# Designing a minibinder against a Mytilus HEPN domain protein

A tryptophan sits on a helix of the target, a DZIP3-like HEPN domain-containing protein from Mytilus, with a phenylalanine and several aliphatic side chains nearby. Against this surface lies a 69-residue minibinder of two helices. All structures and binding outcomes here are computed predictions, not measurements.

Target sequence: MYFPDVPDSKTFDVTLMTLLLRNLTPMTPPLCGFDRLPSAMETTSAADLARIKHYRNYLAHLDDGKLDTGFFNTAWNDITCAVDRLGGQQMKQECDHLKTKPLDQTNQEIMKDIKRSNDEIKGLQISLRNLKRSHIDMRKSHKILQENHNKVKKSHKMLQEDHAHMTKEMEKLKTSQQDTVPWNILR

Starting binder: SRFSRFFRILRGFSRIIRELREILEKLEKSGKNPEIAEELRKIIKKLEKKYLNIAIIIQLLILFLRRSQ

Predicted complex (target, then binder):
């Protein structure tokens, strides 16, 4: 199944980064919008999310080449400074530790973390399907209850009308008086 | 590219969160189950933060692995 979460349009419904900007940080959009890398002077939360979106999109379309050192340094600094401003210094420190770890150890830990994250995402996908299925079932049940309530309401109205008609017929018989059942019996 | 699997994982995660937000929006408009809507809102926020963290780590990993030595 194809999903339109590829960032190739001006609409802001195509990526989760844009959705996060609209919902977690109710802030003024970046000066040049969410589809351009913001100026280094613009340090708002919206600009930082736009930086992270920019580099995600760039790296997603990158060919199998090495990055020039200047670009690497700029991109790393932009992302990790955005992380520091958005999420705090502890997360930035974890990011910077990636630079200094031995490559073999780093590769093993990263592959383990990716596997753990993939398993966790699979678990969240299952939970979503169960929640979505439960929501659909609840909606079906509510519709059925509404229909049954309407039927009972109609039947009750018809019974009230029949009762009123019967009461009129009893009035013609001139039988009287009698609220003689003591109400204290009904307590 | 050789890193396309990472971005496929991110797209799958993004789809899950979008679907949950659609359900939340319907629950909030109905007004019938405010406690369920609040719990779903908390879950969505937690998932959004987790997605952002994973996305950042994947981006930095790709940058580091492709750097010039």
């Amino acid at each position: 199944m194809y999903f339109p979460d590829v960032p190739d349009s001006k609409t802001f419904d195509v990526t989760l980064m844009t959705l996060l900007l609209r919902n977690l940080t109710p802030m003024t959009p970046p000066l040049c919008g969410f589809d351009r890398l913001p100026s280094a002077m613009e340090t708002t939360s919206a600009a930082d999310l736009a930086r992270i979106k920019h580099y995600r999109n760039y790296l997603a379309h990158l060919d199998d080449g090495k990055l020039d050192t200047g670009f690497f340094n700029t991109a790393w600094n932009d992302i990790t400074c955005a992380v520091d401003r958005l999420g705090g210094q502890q997360m930035k420190q974890e990011c910077d530790h990636l630079k200094t770890k031995p490559l073999d150890q780093t590769n093993q830990e990263i592959m383990k973390d990716i596997k753990r994250s993939n398993d966790e995402i699979k678990g969240l996908q299952i939970s979503l399907r169960n929640l979505k299925r439960s929501h659909i079932d609840m909606r079906k049940s509510h519709k059925i209850l509404q229909e049954n309530h309407n039927k009972v309401k109609k039947s009750h109205k018809m019974l009230q009308e029949d009762h009123a008609h019967m009461t009129k017929e009893m009035e013609k018989l001139k039988t009287s008086q009698q609220d003689t059942v003591p109400w204290n019996i009904l307590r | 590219s050789r890193f396309s699997r990472f971005f496929r994982i991110l797209r799958g995660f993004s789809r899950i969160i979008r679907e949950l937000r659609e359900i939340l929006e319907k629950l909030e408009k109905s007004g019938k189950n405010p406690e369920i809507a609040e719990e779903l809102r908390k879950i969505i926020k937690k998932l959004e933060k987790k997605y952002l963290n994973i996305a950042i780590i994947i981006q930095l990993l790709i940058l580091f692995l492709r750097r010039s030595q």

Each step makes one or more substitutions in the baseline, the best binder so far.

Step 1. L63I changes a leucine in binder helix 2 that rests against target L59, F72, A75 and the tryptophan, W76. The variant is predicted to perform worse than the baseline. Isoleucine reaches target L67 but loses A75 and W76, suggesting that branching near the backbone fits this pocket poorly.

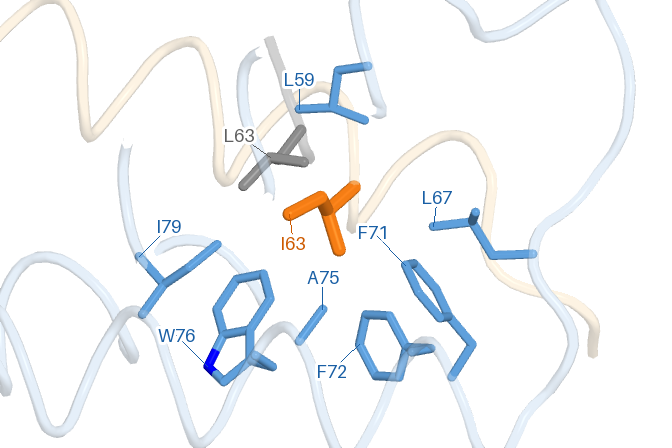
L63I among target L59, F72, A75 and W76, with the old side chain gray, the new one orange and target residues blue. These views use one predicted model apiece and draw its polar contacts as dashes; the text counts only contacts that most of the models share.

Step 2. F6Y changes a helix 1 residue touching target I114, and Y51L a helix 2 residue touching target L16. In the model the pair seems to help, and it enters the baseline. The binder shifts, and Y6 hydrogen-bonds to target N107 while meeting I110 and M111; L51 has no steady partner. The added hydroxyl may contribute, but neither substitution is tested alone.

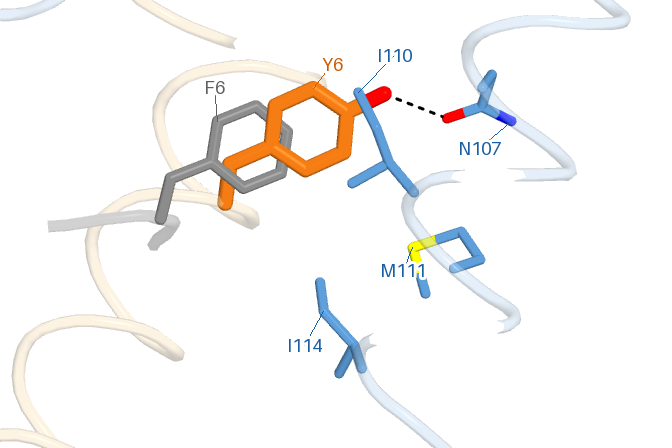
F6Y beside target N107, I110, M111 and I114.

Step 3. Q59E replaces a glutamine that touches target F12 and R56 and hydrogen-bonds to the I52 backbone; L65W replaces a leucine grazing target K66. The variant is expected to be far less able to bind. E59 bonds to the backbone of target R56 instead, and W65 finds no lasting contact. Partly burying a charge that cannot donate glutamine's hydrogen bond is one plausible cost.

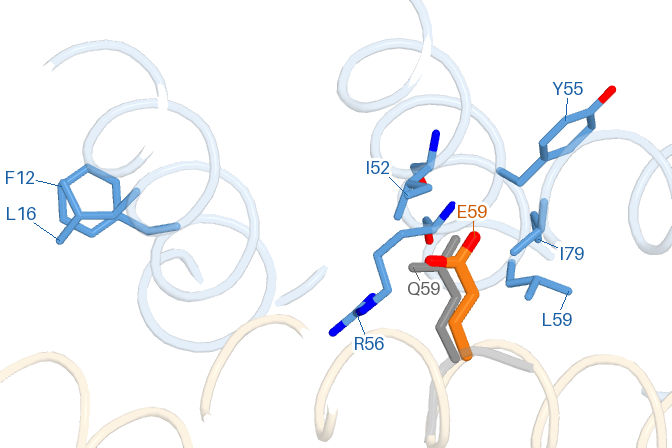
Q59E near target F12, I52, R56 and I79.

Step 4. L52W alters a contact with target L20, and L60V a leucine surrounded by target W76, I79, T80, C95 and L98. Predicted performance falls far below the baseline. In a shifted pose, W52 adds target L19, L49 and I52, while V60 keeps only W76 and C95. Valine may underfill its pocket, or tryptophan may displace the helix.

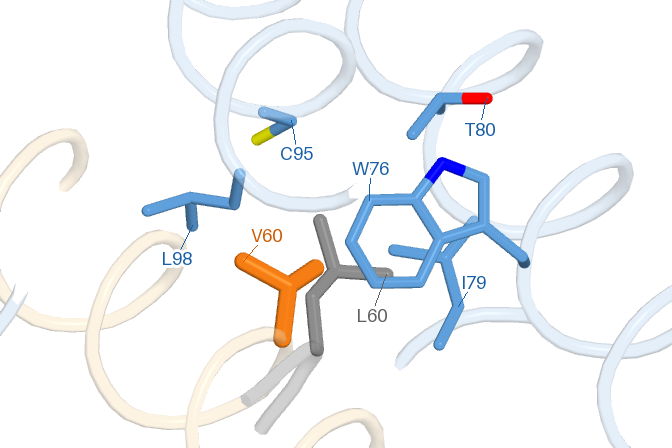
L60V among target W76, I79, T80, C95 and L98.

Step 5. S14D changes a serine with no steady contact; R66A shortens an arginine that touches target V6 and D64 and bonds to the backbone at D63, G65 and L67. The pair seems to do nothing to predicted binding and is not kept. D14 forms a salt bridge with target R22, and A66 retains the backbone bond to L67, which needs no side chain. Gains and losses may cancel.

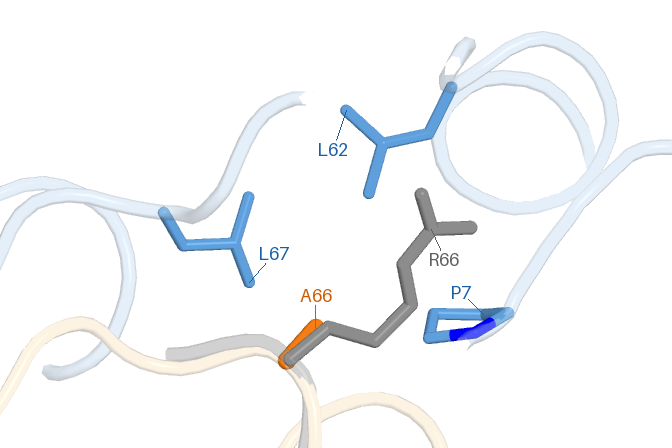
R66A near target P7, L62 and L67, with the old binder laid onto the new pose.

Step 6. F7Y alters a ring lying on target T11 and F12, and R67V an arginine lying on target F72. The model leaves this binder much less able to bind. V67 still meets F72, but Y7 loses its contacts, perhaps because the hydroxyl is hard to accommodate there. Either substitution could be responsible.

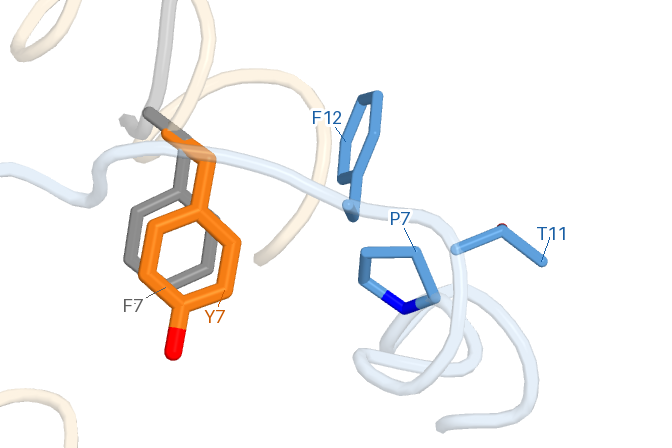
F7Y beside target P7, T11 and F12.

Step 7. L63E replaces the leucine now contacting target L59, L67, F72 and A75. The variant is computed to perform far worse than the baseline. No reliable placement emerges, probably because this nonpolar pocket cannot compensate a carboxylate for the water it must shed.

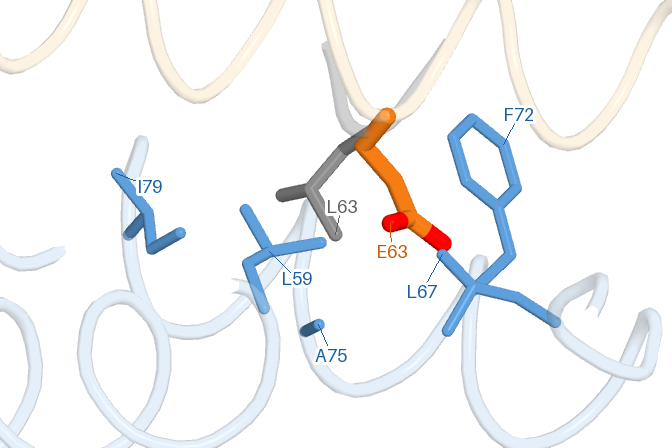
L63E laid onto the earlier pose, among target L59, L67, F72 and A75.

Step 8. S14N changes the helix 1 serine that lacks a steady partner. It appears to make no difference to modelled binding, and serine stays. Asparagine only brushes target T18 and L19, which suggests a peripheral position.

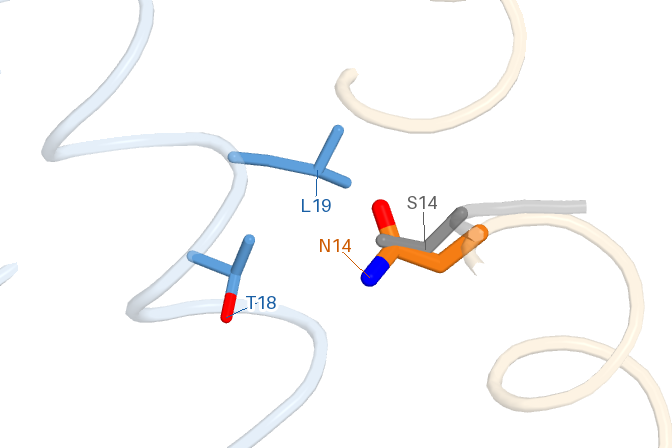
S14N beside target T18 and L19.

Step 9. R21Q changes an arginine without stable contacts, and L60W enlarges the leucine between target W76, I79, T80, C95 and L98. The variant is predicted to be far less able to bind. Its position on the target is uncertain. Overfilling the pocket seems the likelier cause, although R21Q is not tested separately.

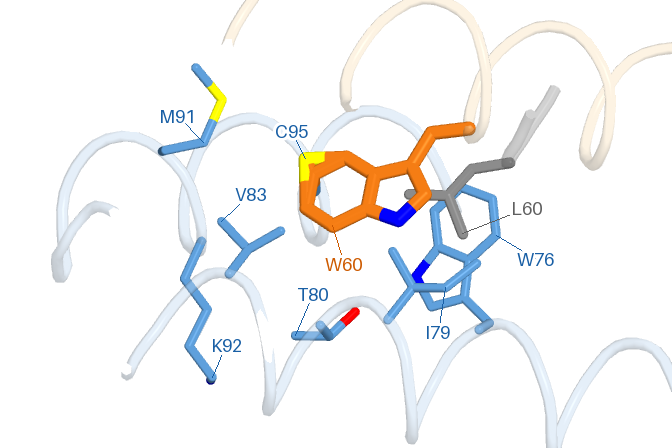
L60W among target W76, I79, V83, M91 and C95.

Step 10. L52F replaces the leucine touching target L20. The variant is predicted to outperform the baseline and takes its place. The ring lies against target L16, L49 and I52, and probably covers this nonpolar patch more fully. Tryptophan also reached the patch in step 4, but L60V obscures its effect there.

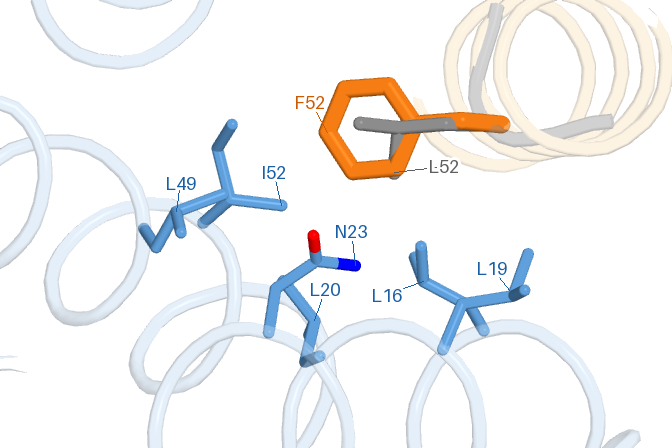
L52F near target L16, L20, L49 and I52.

Step 11. F13N, I43V, I56L and L65K come together. Binder F13 touches target S117 and I121, I43 touches L124, I56 touches I52, and L65 touches V6 and bonds through its backbone to K66. The set seems to hurt predicted binding badly. No dependable complex results; lost nonpolar surface may matter, but the cause cannot be assigned.

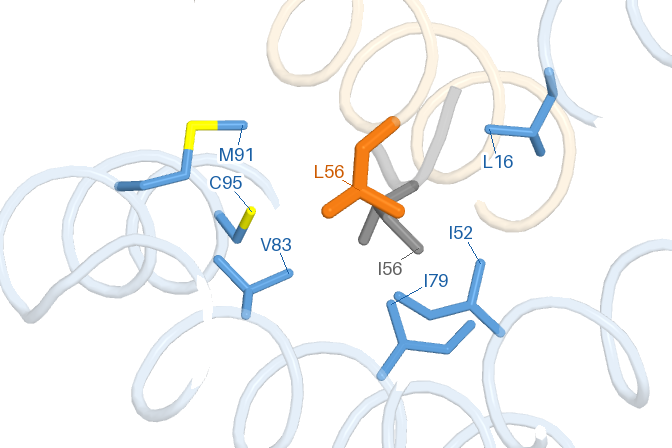
I56L among target L16, I52, I79 and V83.

Step 12. R5V changes an arginine skimming target M111, and L10F a leucine on target T15. The variant is expected to be less able to bind. V5 meets target I114 and F10 adds F12, but binder Y6 and R2 lose hydrogen bonds to target N107 and D5. The new packing may not repay those losses.

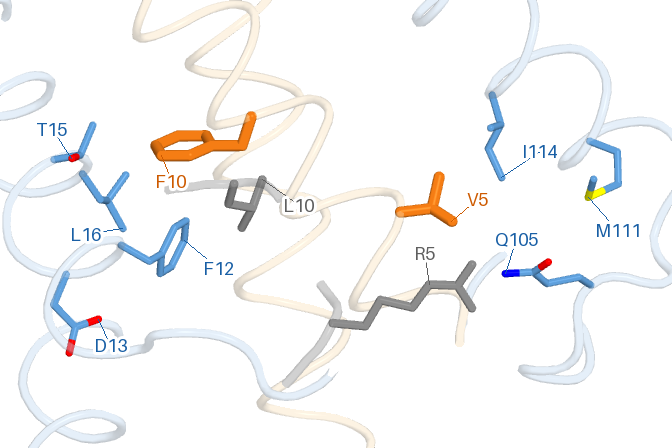
L10F and R5V with target F12, T15, M111 and I114.

Step 13. R8I, F13I, K50R and R67H span both helices. Binder R8 has no steady partner, F13 touches target S117 and I121, K50 pairs with E120, and R67 touches F72. The variant performs better in the prediction and becomes the baseline. R50 keeps the salt bridge, hydrogen-bonds to target S117 and lies against D113 and R116, despite the latter's like charge. H67 keeps target F72, adds L67 and hydrogen-bonds to T69. I13 meets target V152, while I8 grazes T11 and S155. The new hydrogen bonds may help, but credit belongs to the set.

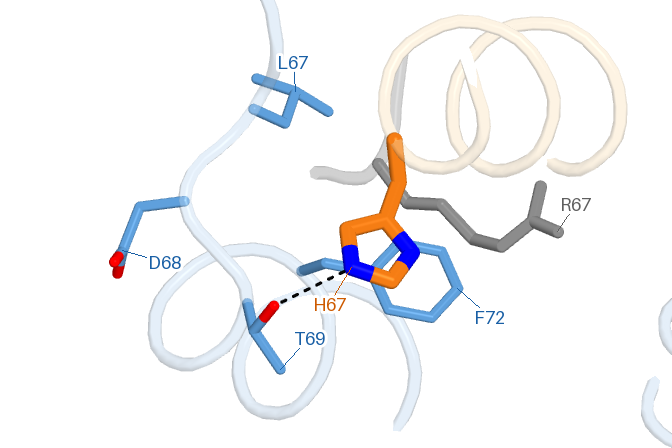
R67H near target L67, T69 and F72, with the old binder laid onto the new pose.

Step 14. F64Q replaces a ring set against target F72, W76 and K99. The change seems to hurt modelled binding greatly. The binder moves, and glutamine offers only a hydrogen bond to the target K99 backbone, apparently a poor exchange for aromatic packing.

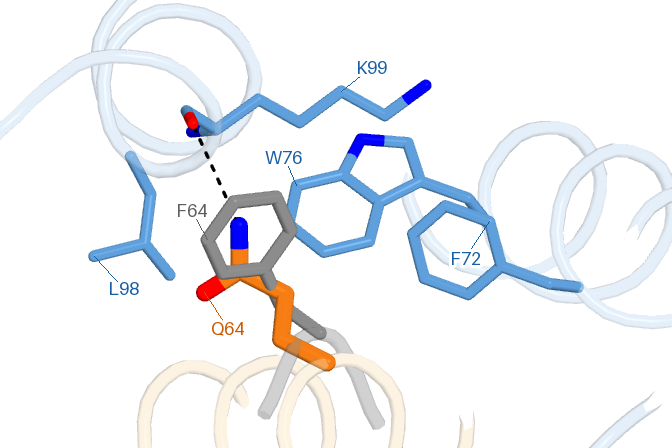
F64Q beside target F72, W76, L98 and K99.

Step 15. I57T, Q59E, L63V and H67L all alter helix 2. Binder I57 touches target M91 and L98, Q59 bonds to the I52 backbone, L63 sits by F72 and W76, and H67 bonds to T69. The variant is computed to be far less able to bind. It cannot be placed with confidence. Steps 1 and 3 cast suspicion on L63V and Q59E, though neither is isolated.

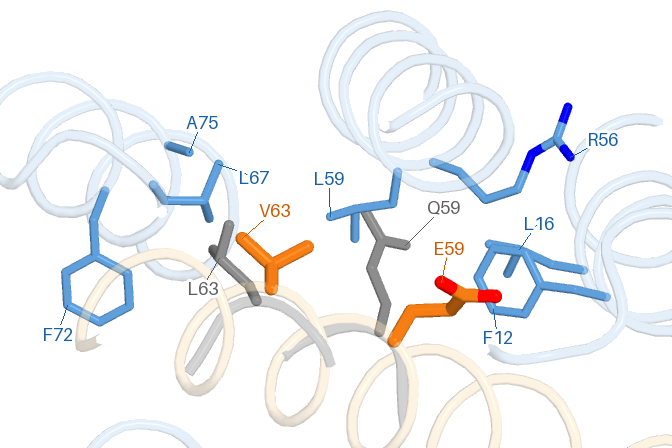
Q59E and L63V laid onto the earlier pose, near target F12, R56, L59 and F72.

Step 16. L60Y changes the leucine enclosed by target W76 and its neighbors; H67D changes the histidine on target L67, T69 and F72. Predicted performance is far worse than the baseline. The model settles on no convincing arrangement. Tyrosine may crowd the pocket, and aspartate may suit its partly nonpolar surroundings poorly.

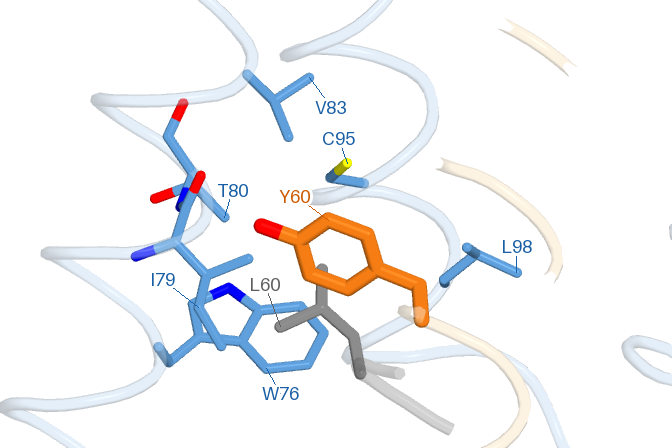
L60Y among target W76, I79, T80, C95 and L98.

Step 17. I13T alters a contact with target V152, and L61F contacts with target L103 and T106. The pair appears to hurt predicted binding. T13 meets target I121 and F61 adds N107 and I110, but the pose shifts and binder helix 1 loses target S155 and L159. That loss may outweigh the local gains.

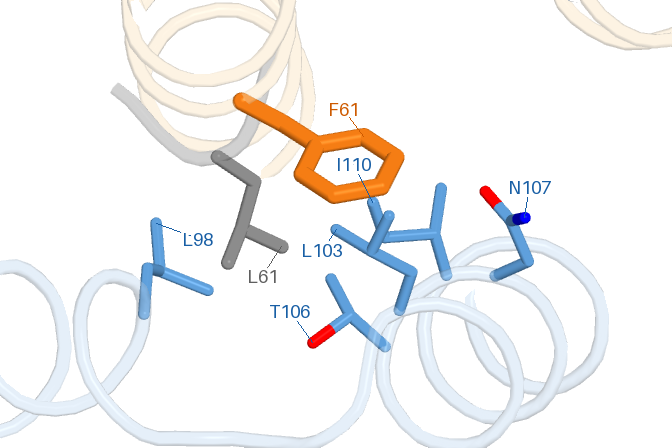
L61F beside target L103, T106, N107 and I110.

Step 18. R15P replaces an arginine on target N148, and R50I the arginine bonded to target S117 and E120. The variant is expected to be much less able to bind. In a shifted pose, P15 has no steady contact, and I50 touches target E120 and I121 without polar bonds. Proline may distort helix 1, and the missing salt bridge may add to the cost.

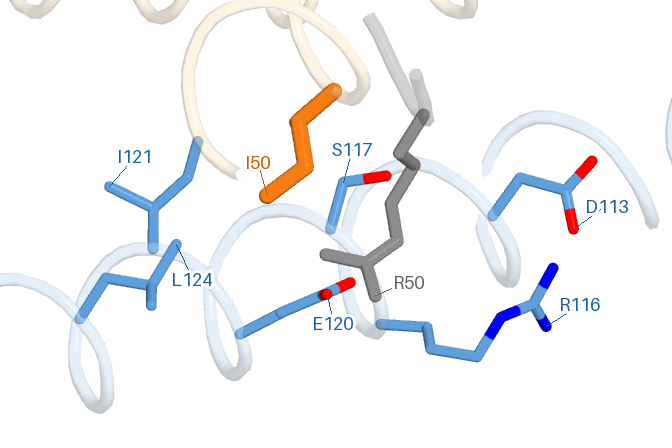
R50I near target D113, R116, S117, E120 and I121.

The best design is the baseline from step 13, carrying F6Y, R8I, F13I, K50R, Y51L, L52F and R67H. It is predicted to bind far better than the starting binder, and its interface is modelled with confidence.

Final binder: SRFSRYFIILRGISRIIRELREILEKLEKSGKNPEIAEELRKIIKKLEKRLFNIAIIIQLLILFLRHSQ

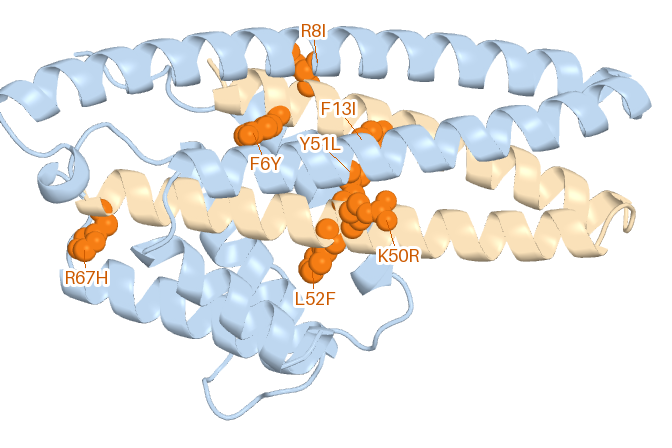
The final complex, with the target pale blue, the binder pale orange and side chains that differ from the start as orange spheres.

The predictions favor a closely fitted nonpolar face on binder helix 2, with L60, L63 and F64 gathered around target W76 and its neighbors, and F52 near target L49. Polar contacts accompany this core: binder Q59 to the target I52 backbone, Y6 to N107, R50 to S117 and E120, and H67 to T69. Their support, like that for nonpolar F7 and I13 on binder helix 1, comes only from combined substitutions. Binder position 14 appears tolerant of small polar residues.

The clearest things to avoid are a charge or a branch near the backbone at binder position 63, and a polar replacement for the ring at 64. Smaller or aromatic residues at 60, glutamate at 59 and proline within helix 1 are also suspect, although each appears only alongside other changes.